Side-chain edits in a minibinder against a Sphingobacteriaceae sigma-70 family RNA polymerase sigma factor

The binder covered a largely helical surface of the sigma factor, where leucines and aromatic residues formed a nonpolar patch edged by charged side chains. All structures and outcomes below reflect a prediction model's assessment of the interface, and none was measured in a laboratory.

Target sequence: MKTKLELAQLWNCALGGDVRAFGIIHDALYPSVYRSVLKLTKDEDVASDLVQDLFVRMWIKRSKIGDIDCVNQYFMVSAKSIVFNHLKKMSVFTVSLHETSSTLCDPSPEKEMIERETDLLHIKNFKTALSNLPDRQREVLLMKYHLGYSYCEIEAKTGIRYQSIANHLYRATIKLKSDLGKVAKPGKYFTLA

Starting binder sequence (82 residues): MSDFLDSDFSFDDLLSFYLNIIKVIMIILRVEFFSASDEKGRKQFLKEQGFDDVDDFKEFLKDLEKRYKRLSRILIRYRAKQ

Structure prediction before any mutation:
């Protein structure tokens, strides 16, 4: 196993074009990166392909990436981004990662009750957060993410200009994110895909 | 679309909507994080979003994904009983 310092030294060598140093990074990180990607994709062939793509991309764009303080963490986060892009391509607009319940054994009653209690609290908090949104933000959020309307359809139905729709969605999303159990700093927004 | 949100949301509809929001938030956060051009930009994103570091960010996404998978199974079971 390579320490944080050793990986950083190897990455600096790789920045200079040292293919052997990059190969050592690859061999050191591949098992943990593969396991993480496999857990997300649940498909060995897909996981292998995505992990190979990750390491190729890291080599190709190493000079654009530059210096890295924590190489292991950077590669792990980048691996998850590649997986999310893969999943986004397949089914970003549907709730489609379900199993049918007809053939599954239920969890133990005690464990299911505990998790269910926590889950119900999260859903109740979500309902409260929705009710606390300004009316315009709530309306636009429901149309976009519950009913699946496009920006054009929302504009046609509400008379709200496109830019105002985007602003309402952003502000509503930030407020809802903070209610999911993490404190979000105000004043930052993110681009909606 | 007169009834976008009110107290009459069925449990099924509310849970489905919650799942959609979780998925959208997870996608947006990862896209924003990986769109940053360098490590400094990523650290700034984390600070502005209220995360202490990358590990805190990862745990938040992991918690949301675990919540999403569990509630998705609950929704499927609920609908199968109907």

Initially, the binder's first helix laid Leu14, Phe17, Tyr18 and Ile21 around target Phe126, while its third helix ran past target Asp119 and His122. At each step, a script edited the incumbent, the best design so far. Edits always name binder residues.

Step 1. Leu14Gln, Ile25Trp, Glu48Tyr and Tyr68Val greatly reduced predicted binding. The model could not place this variant reliably. Binder Leu14 had touched target Ile123, Phe126 and Lys127, and binder Ile25 had nestled among target Thr173, Leu176, Lys177 and Leu180. Added polarity at the former site or bulk at the latter may have disrupted packing.

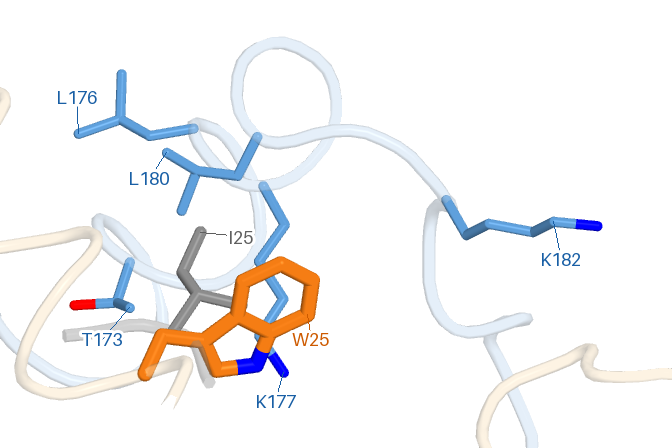
Ile25Trp is shown near target Thr173, Leu176, Lys177 and Leu180, with the old side chain gray, the new one orange and target residues blue. Each close-up shows one of several predicted models, with close polar atoms joined by dashes; the text goes by what most predictions agree on, which may be fewer bonds.

Step 2. Met1Ser, Asp63Glu and Ile74Met were together superior by the score and were carried forward. Their own contacts explained little: Ser1 had no stable partner, Glu63 grazed target Ala184, and Met74 brushed target Asp119 and Ile123. The pose shifted, however, bringing binder Phe11 against target Leu120 and Ile123.

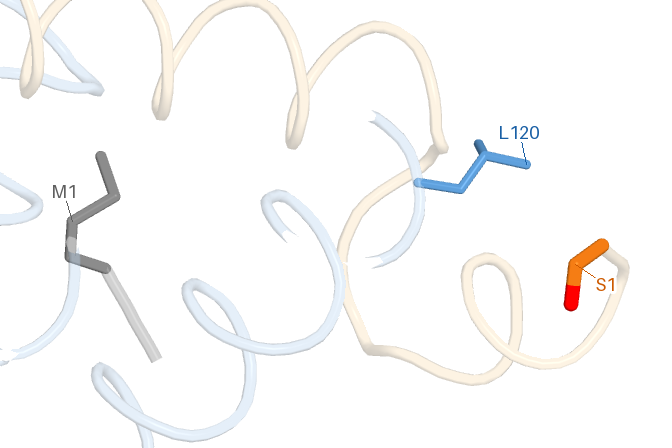
Met1Ser is shown with target Leu120, the old binder overlaid on the new pose.

Step 3. With Phe17Tyr, Tyr18His, Arg30Met and Asp56Tyr, predicted affinity decreased sharply. Tyr17 kept its neighbors and hydrogen-bonded to the backbone of target Leu142, but the smaller His18 lost target Ile123 and Leu180. Tyr56 forfeited a salt bridge to target Lys185. These losses may have outweighed the new bond.

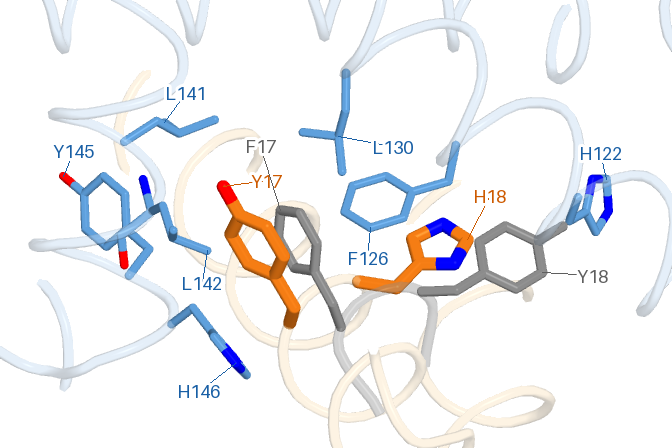
Phe17Tyr and Tyr18His are shown among target His122, Phe126, Leu142 and Tyr145.

Step 4. The variant carrying Phe9Tyr, Val24Phe, Glu59Phe and Glu63Phe underperformed severely in silico. Phe24, like the valine, contacted only target Tyr145, and Tyr9 lost target Leu142. Phe59 and Phe63 leaned on target residues 183–185, but the shifted binder's Ile25 left target Leu180, suggesting that peripheral gains compromised central packing.

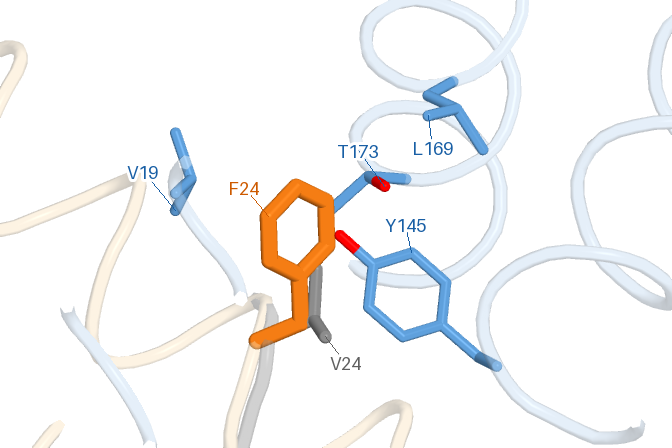
Val24Phe is shown near target Tyr145 and Thr173, the old binder overlaid on the new pose.

Step 5. Asp6Pro, Asp13Glu, Phe34Glu and Gln49Met improved predicted binding, giving a new incumbent. Pro6 met target Leu130 and Arg138, where aspartate had lacked a partner, and Glu13 stayed on target His146. Glu34 gained a backbone hydrogen bond to target Lys39. Met49 kept a backbone bond to target Lys177 and added nonpolar contact with target Ile174. Broader coverage plausibly helped, although no edit was isolated.

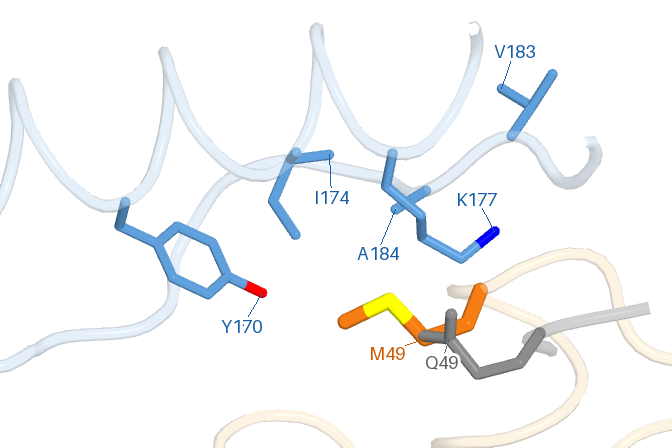
Gln49Met is shown beside target Tyr170, Ile174 and Lys177.

Step 6. Ile21Val, Met49Phe, Phe51Tyr and Arg67Lys were predicted to destabilize the complex. Val21, a carbon shorter, no longer reached target Leu141 or Tyr145. Phe49 preserved the methionine's contacts, while Tyr51 and Lys67 added hydrogen bonds to target Lys177 and His122, respectively. Those bonds apparently could not offset looser packing.

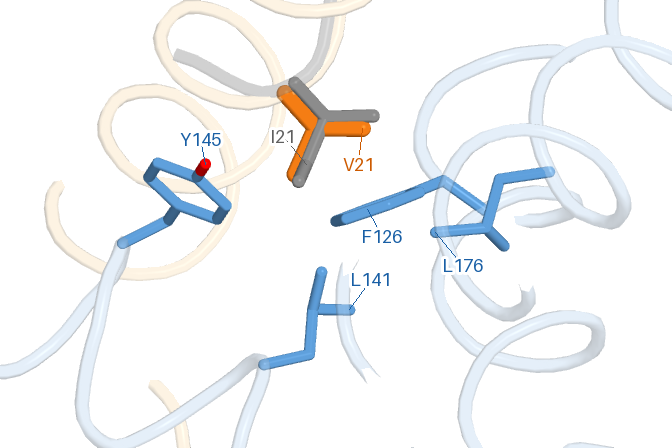
Ile21Val is shown among target Phe126, Leu141, Tyr145 and Leu176.

Step 7. Combining Ile25Val, Ser35Gly, Arg67Thr and Arg70Gly gave a far inferior design by the score. No dependable binding geometry emerged. The edits shortened the side chain facing target Leu176, removed the arginine paired with target Asp119, and put flexible glycines into helices. Any of these could have contributed.

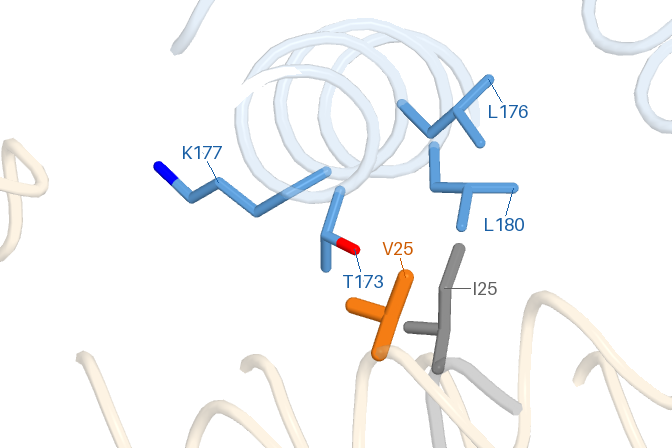
Ile25Val is shown with target Thr173, Leu176, Lys177 and Leu180.

Step 8. Predicted affinity decreased with Ser7Thr, Glu34Ile, Leu64Met and Arg67Lys. Ile34 lost the contacts with target Lys39 and Leu40, and Met64 withdrew from target Leu180, probably weakening both regions. Thr7 remained marginal, and Lys67 again hydrogen-bonded to target His122 without rescuing the design.

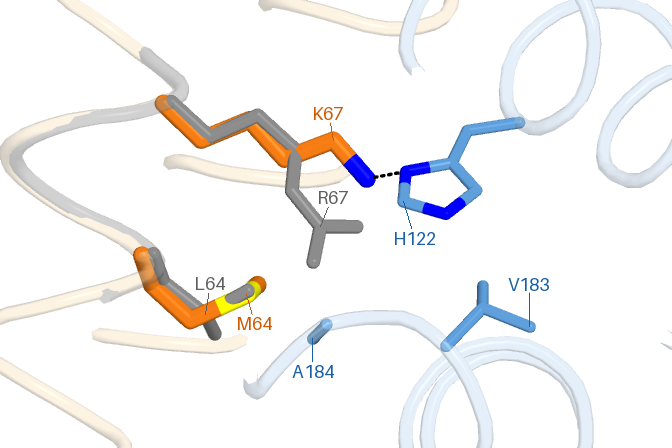
Arg67Lys and Leu64Met are shown with target His122, Val183 and Ala184, the old binder overlaid on the new pose.

Step 9. Phe4Leu, Phe9Leu, Val31Leu and Leu64Phe outperformed the incumbent in silico and were retained. Leu31 kept target Leu40 and exchanged target Lys80 for Phe84, a better chemical match. Phe64 covered target Leu180 and Gly181, whose lack of a side chain may have left room for the ring. Leu4 and Leu9 both gave up target Leu142, contacting target Leu147 and His146, respectively.

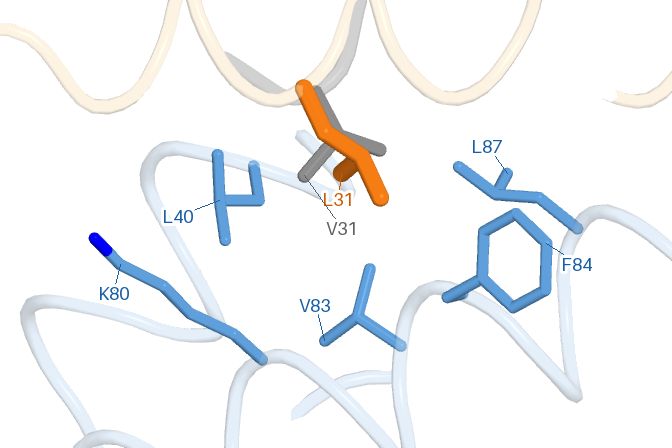
Val31Leu is shown near target Leu40, Lys80 and Phe84.

Step 10. Glu34Arg, Asp56Glu, Phe64His and Leu71Val reduced predicted binding. Arg34 lost the salt bridge to target Lys42, as expected for a charge reversal, and Glu56 lost the one to target Lys185 despite keeping its charge. The more polar His64 only skimmed target Leu180, and Val71 no longer reached target Asp119.

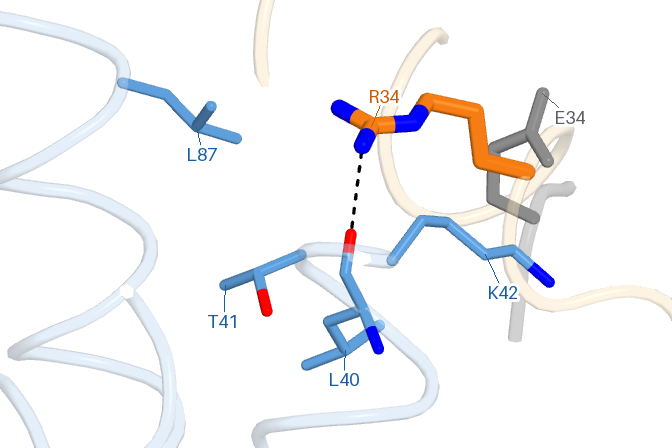
Glu34Arg is shown near target Leu40, Thr41 and Lys42.

Step 11. Tyr18Ile, Phe51Trp, Arg67Leu and Tyr68Glu were predicted to destabilize the complex strongly. The binder's placement became uncertain. Binder Tyr18 had spanned target His122, Ile123, Phe126 and Leu180, a reach isoleucine probably could not match, although the other edits prevented firm attribution.

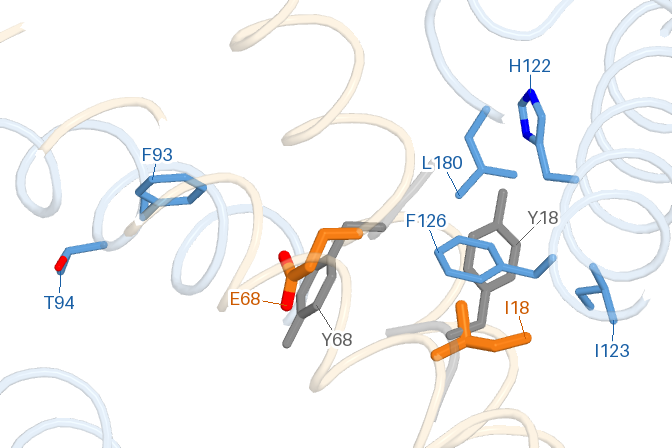
Tyr18Ile and Tyr68Glu are shown with target Phe93, His122, Phe126 and Leu180.

Step 12. After Ser1Met, Ile28Val, Leu61Ile and Tyr68His, predicted binding was essentially unchanged, and the incumbent stood. Val28 lost target Phe84 but held target Tyr170 and Thr173. His68 lost target Phe93, and neither Met1 nor Ile61 engaged the target. The lost contacts seemed dispensable, or were offset by new ones from binder Leu29 and Glu32.

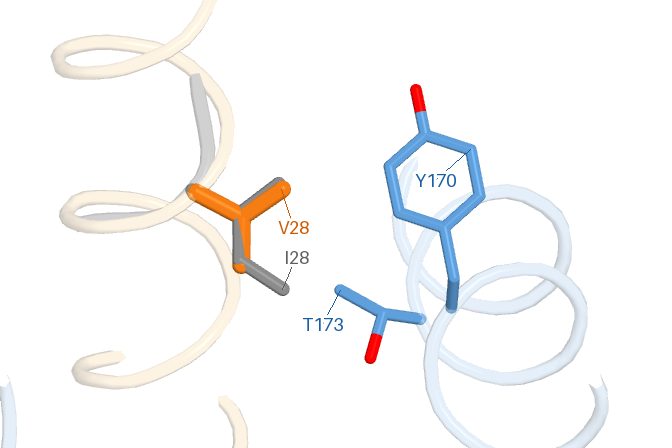
Ile28Val is shown beside target Tyr170 and Thr173, the old binder overlaid on the new pose.

Step 13. The set Met26Phe, Leu31Asp and Phe60Leu proved inferior by the score. Asp31 traded target Leu40 and Phe84 for salt bridges to target Arg57 and Lys89, while binder Ile27 lost target Phe84 and Leu87. Phe26 added target Val92, and Leu60 kept the same neighbors. Ion pairs appeared to be poor substitutes for nonpolar packing here.

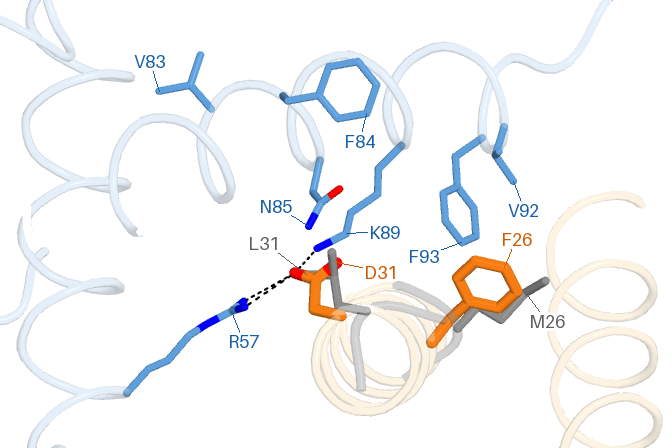
Leu31Asp and Met26Phe are shown with target Arg57, Phe84, Lys89 and Phe93.

Step 14. Ser1Gln, Ile21Val, Lys23Ala and Leu31Val lowered predicted affinity. Gln1 had no lasting contact, Val21 retained only target Phe126, Ala23 lost target Phe93, and Val31 fell short of target Phe84. The shorter side chains likely left the interface underfilled, echoing step 6.

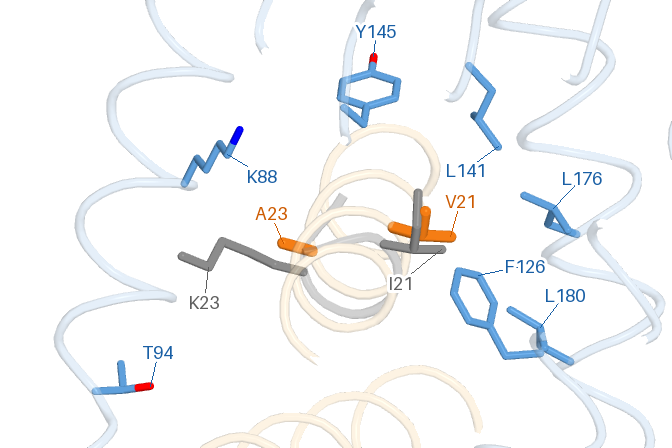
Ile21Val and Lys23Ala are shown with target Lys88, Phe126, Leu141 and Tyr145.

Step 15. Ser7Gln, Tyr18Leu, Asn20Ser and Tyr68Met underperformed in silico. Leu18 could not reach target Leu180, and Ser20 lost the hydrogen bond to the backbone of target Tyr145. Gln7 stayed marginal. Met68 released target Phe93, but step 12 had tolerated that loss, making binder positions 18 and 20 likelier causes.

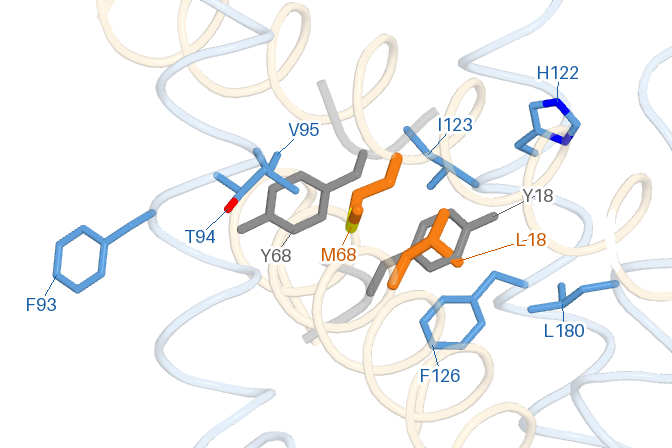
Tyr18Leu and Tyr68Met are shown with target Phe93, His122, Phe126 and Leu180.

Step 16. Leu15Glu, Leu31Arg, Phe64Gln and Tyr68Ala caused a large decrease in predicted affinity. Glu15 gained a salt bridge to target Arg116, but Arg31, Gln64 and Ala68 all disengaged as the pose moved. Polar replacements for the side chains covering target Phe84 and Leu180 were plausibly the main cost.

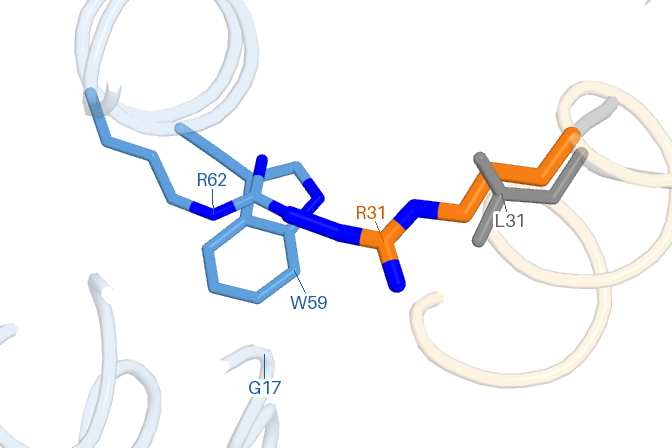
Leu31Arg is shown with target Gly17, Trp59 and Arg62, the old binder overlaid on the new pose.

The best design combined the edits of steps 2, 5 and 9. It was far superior to the start by the score, with a confidently modelled interface.

Final binder sequence: SSDLLPSDLSFDELLSFYLNIIKVIMIILRLEFESASDEKGRKQFLKEMGFDDVDDFKEFLKEFEKRYKRLSRMLIRYRAKQ

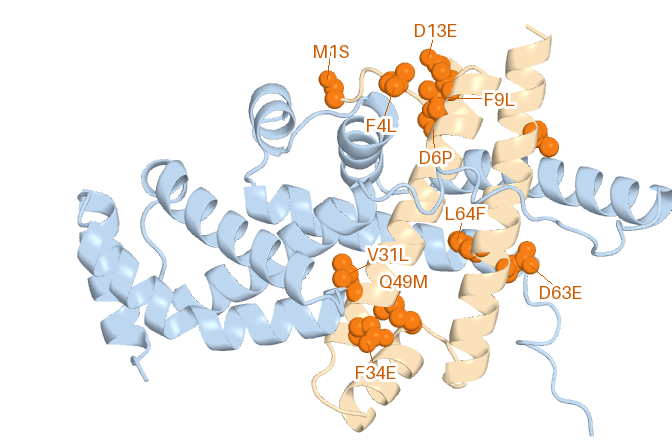
The final complex is shown with the target pale blue, the binder pale orange and side chains differing from the start as orange spheres.

Because edits came in groups, preferences at individual positions remained inferences. The predictions favored a nonpolar first-helix face, with binder Leu14, Phe17, Tyr18 and Ile21 around target Phe126 and binder Ile25 against target Leu176. They also favored binder Leu31 on target Leu40 and Phe84, and binder Phe64 over target Leu180 and Gly181. At the edges, the preferred design paired binder Glu34 with target Lys42, binder Asp56 with target Lys185, and binder Arg70 with target Glu112, Glu115 and Asp119, and kept binder Arg67 on target His122. The predictions disfavored smaller side chains at binder positions 18 and 21, resizing at 25, and polar residues at 31 and 64. Added hydrogen bonds or salt bridges generally failed to compensate for lost nonpolar packing.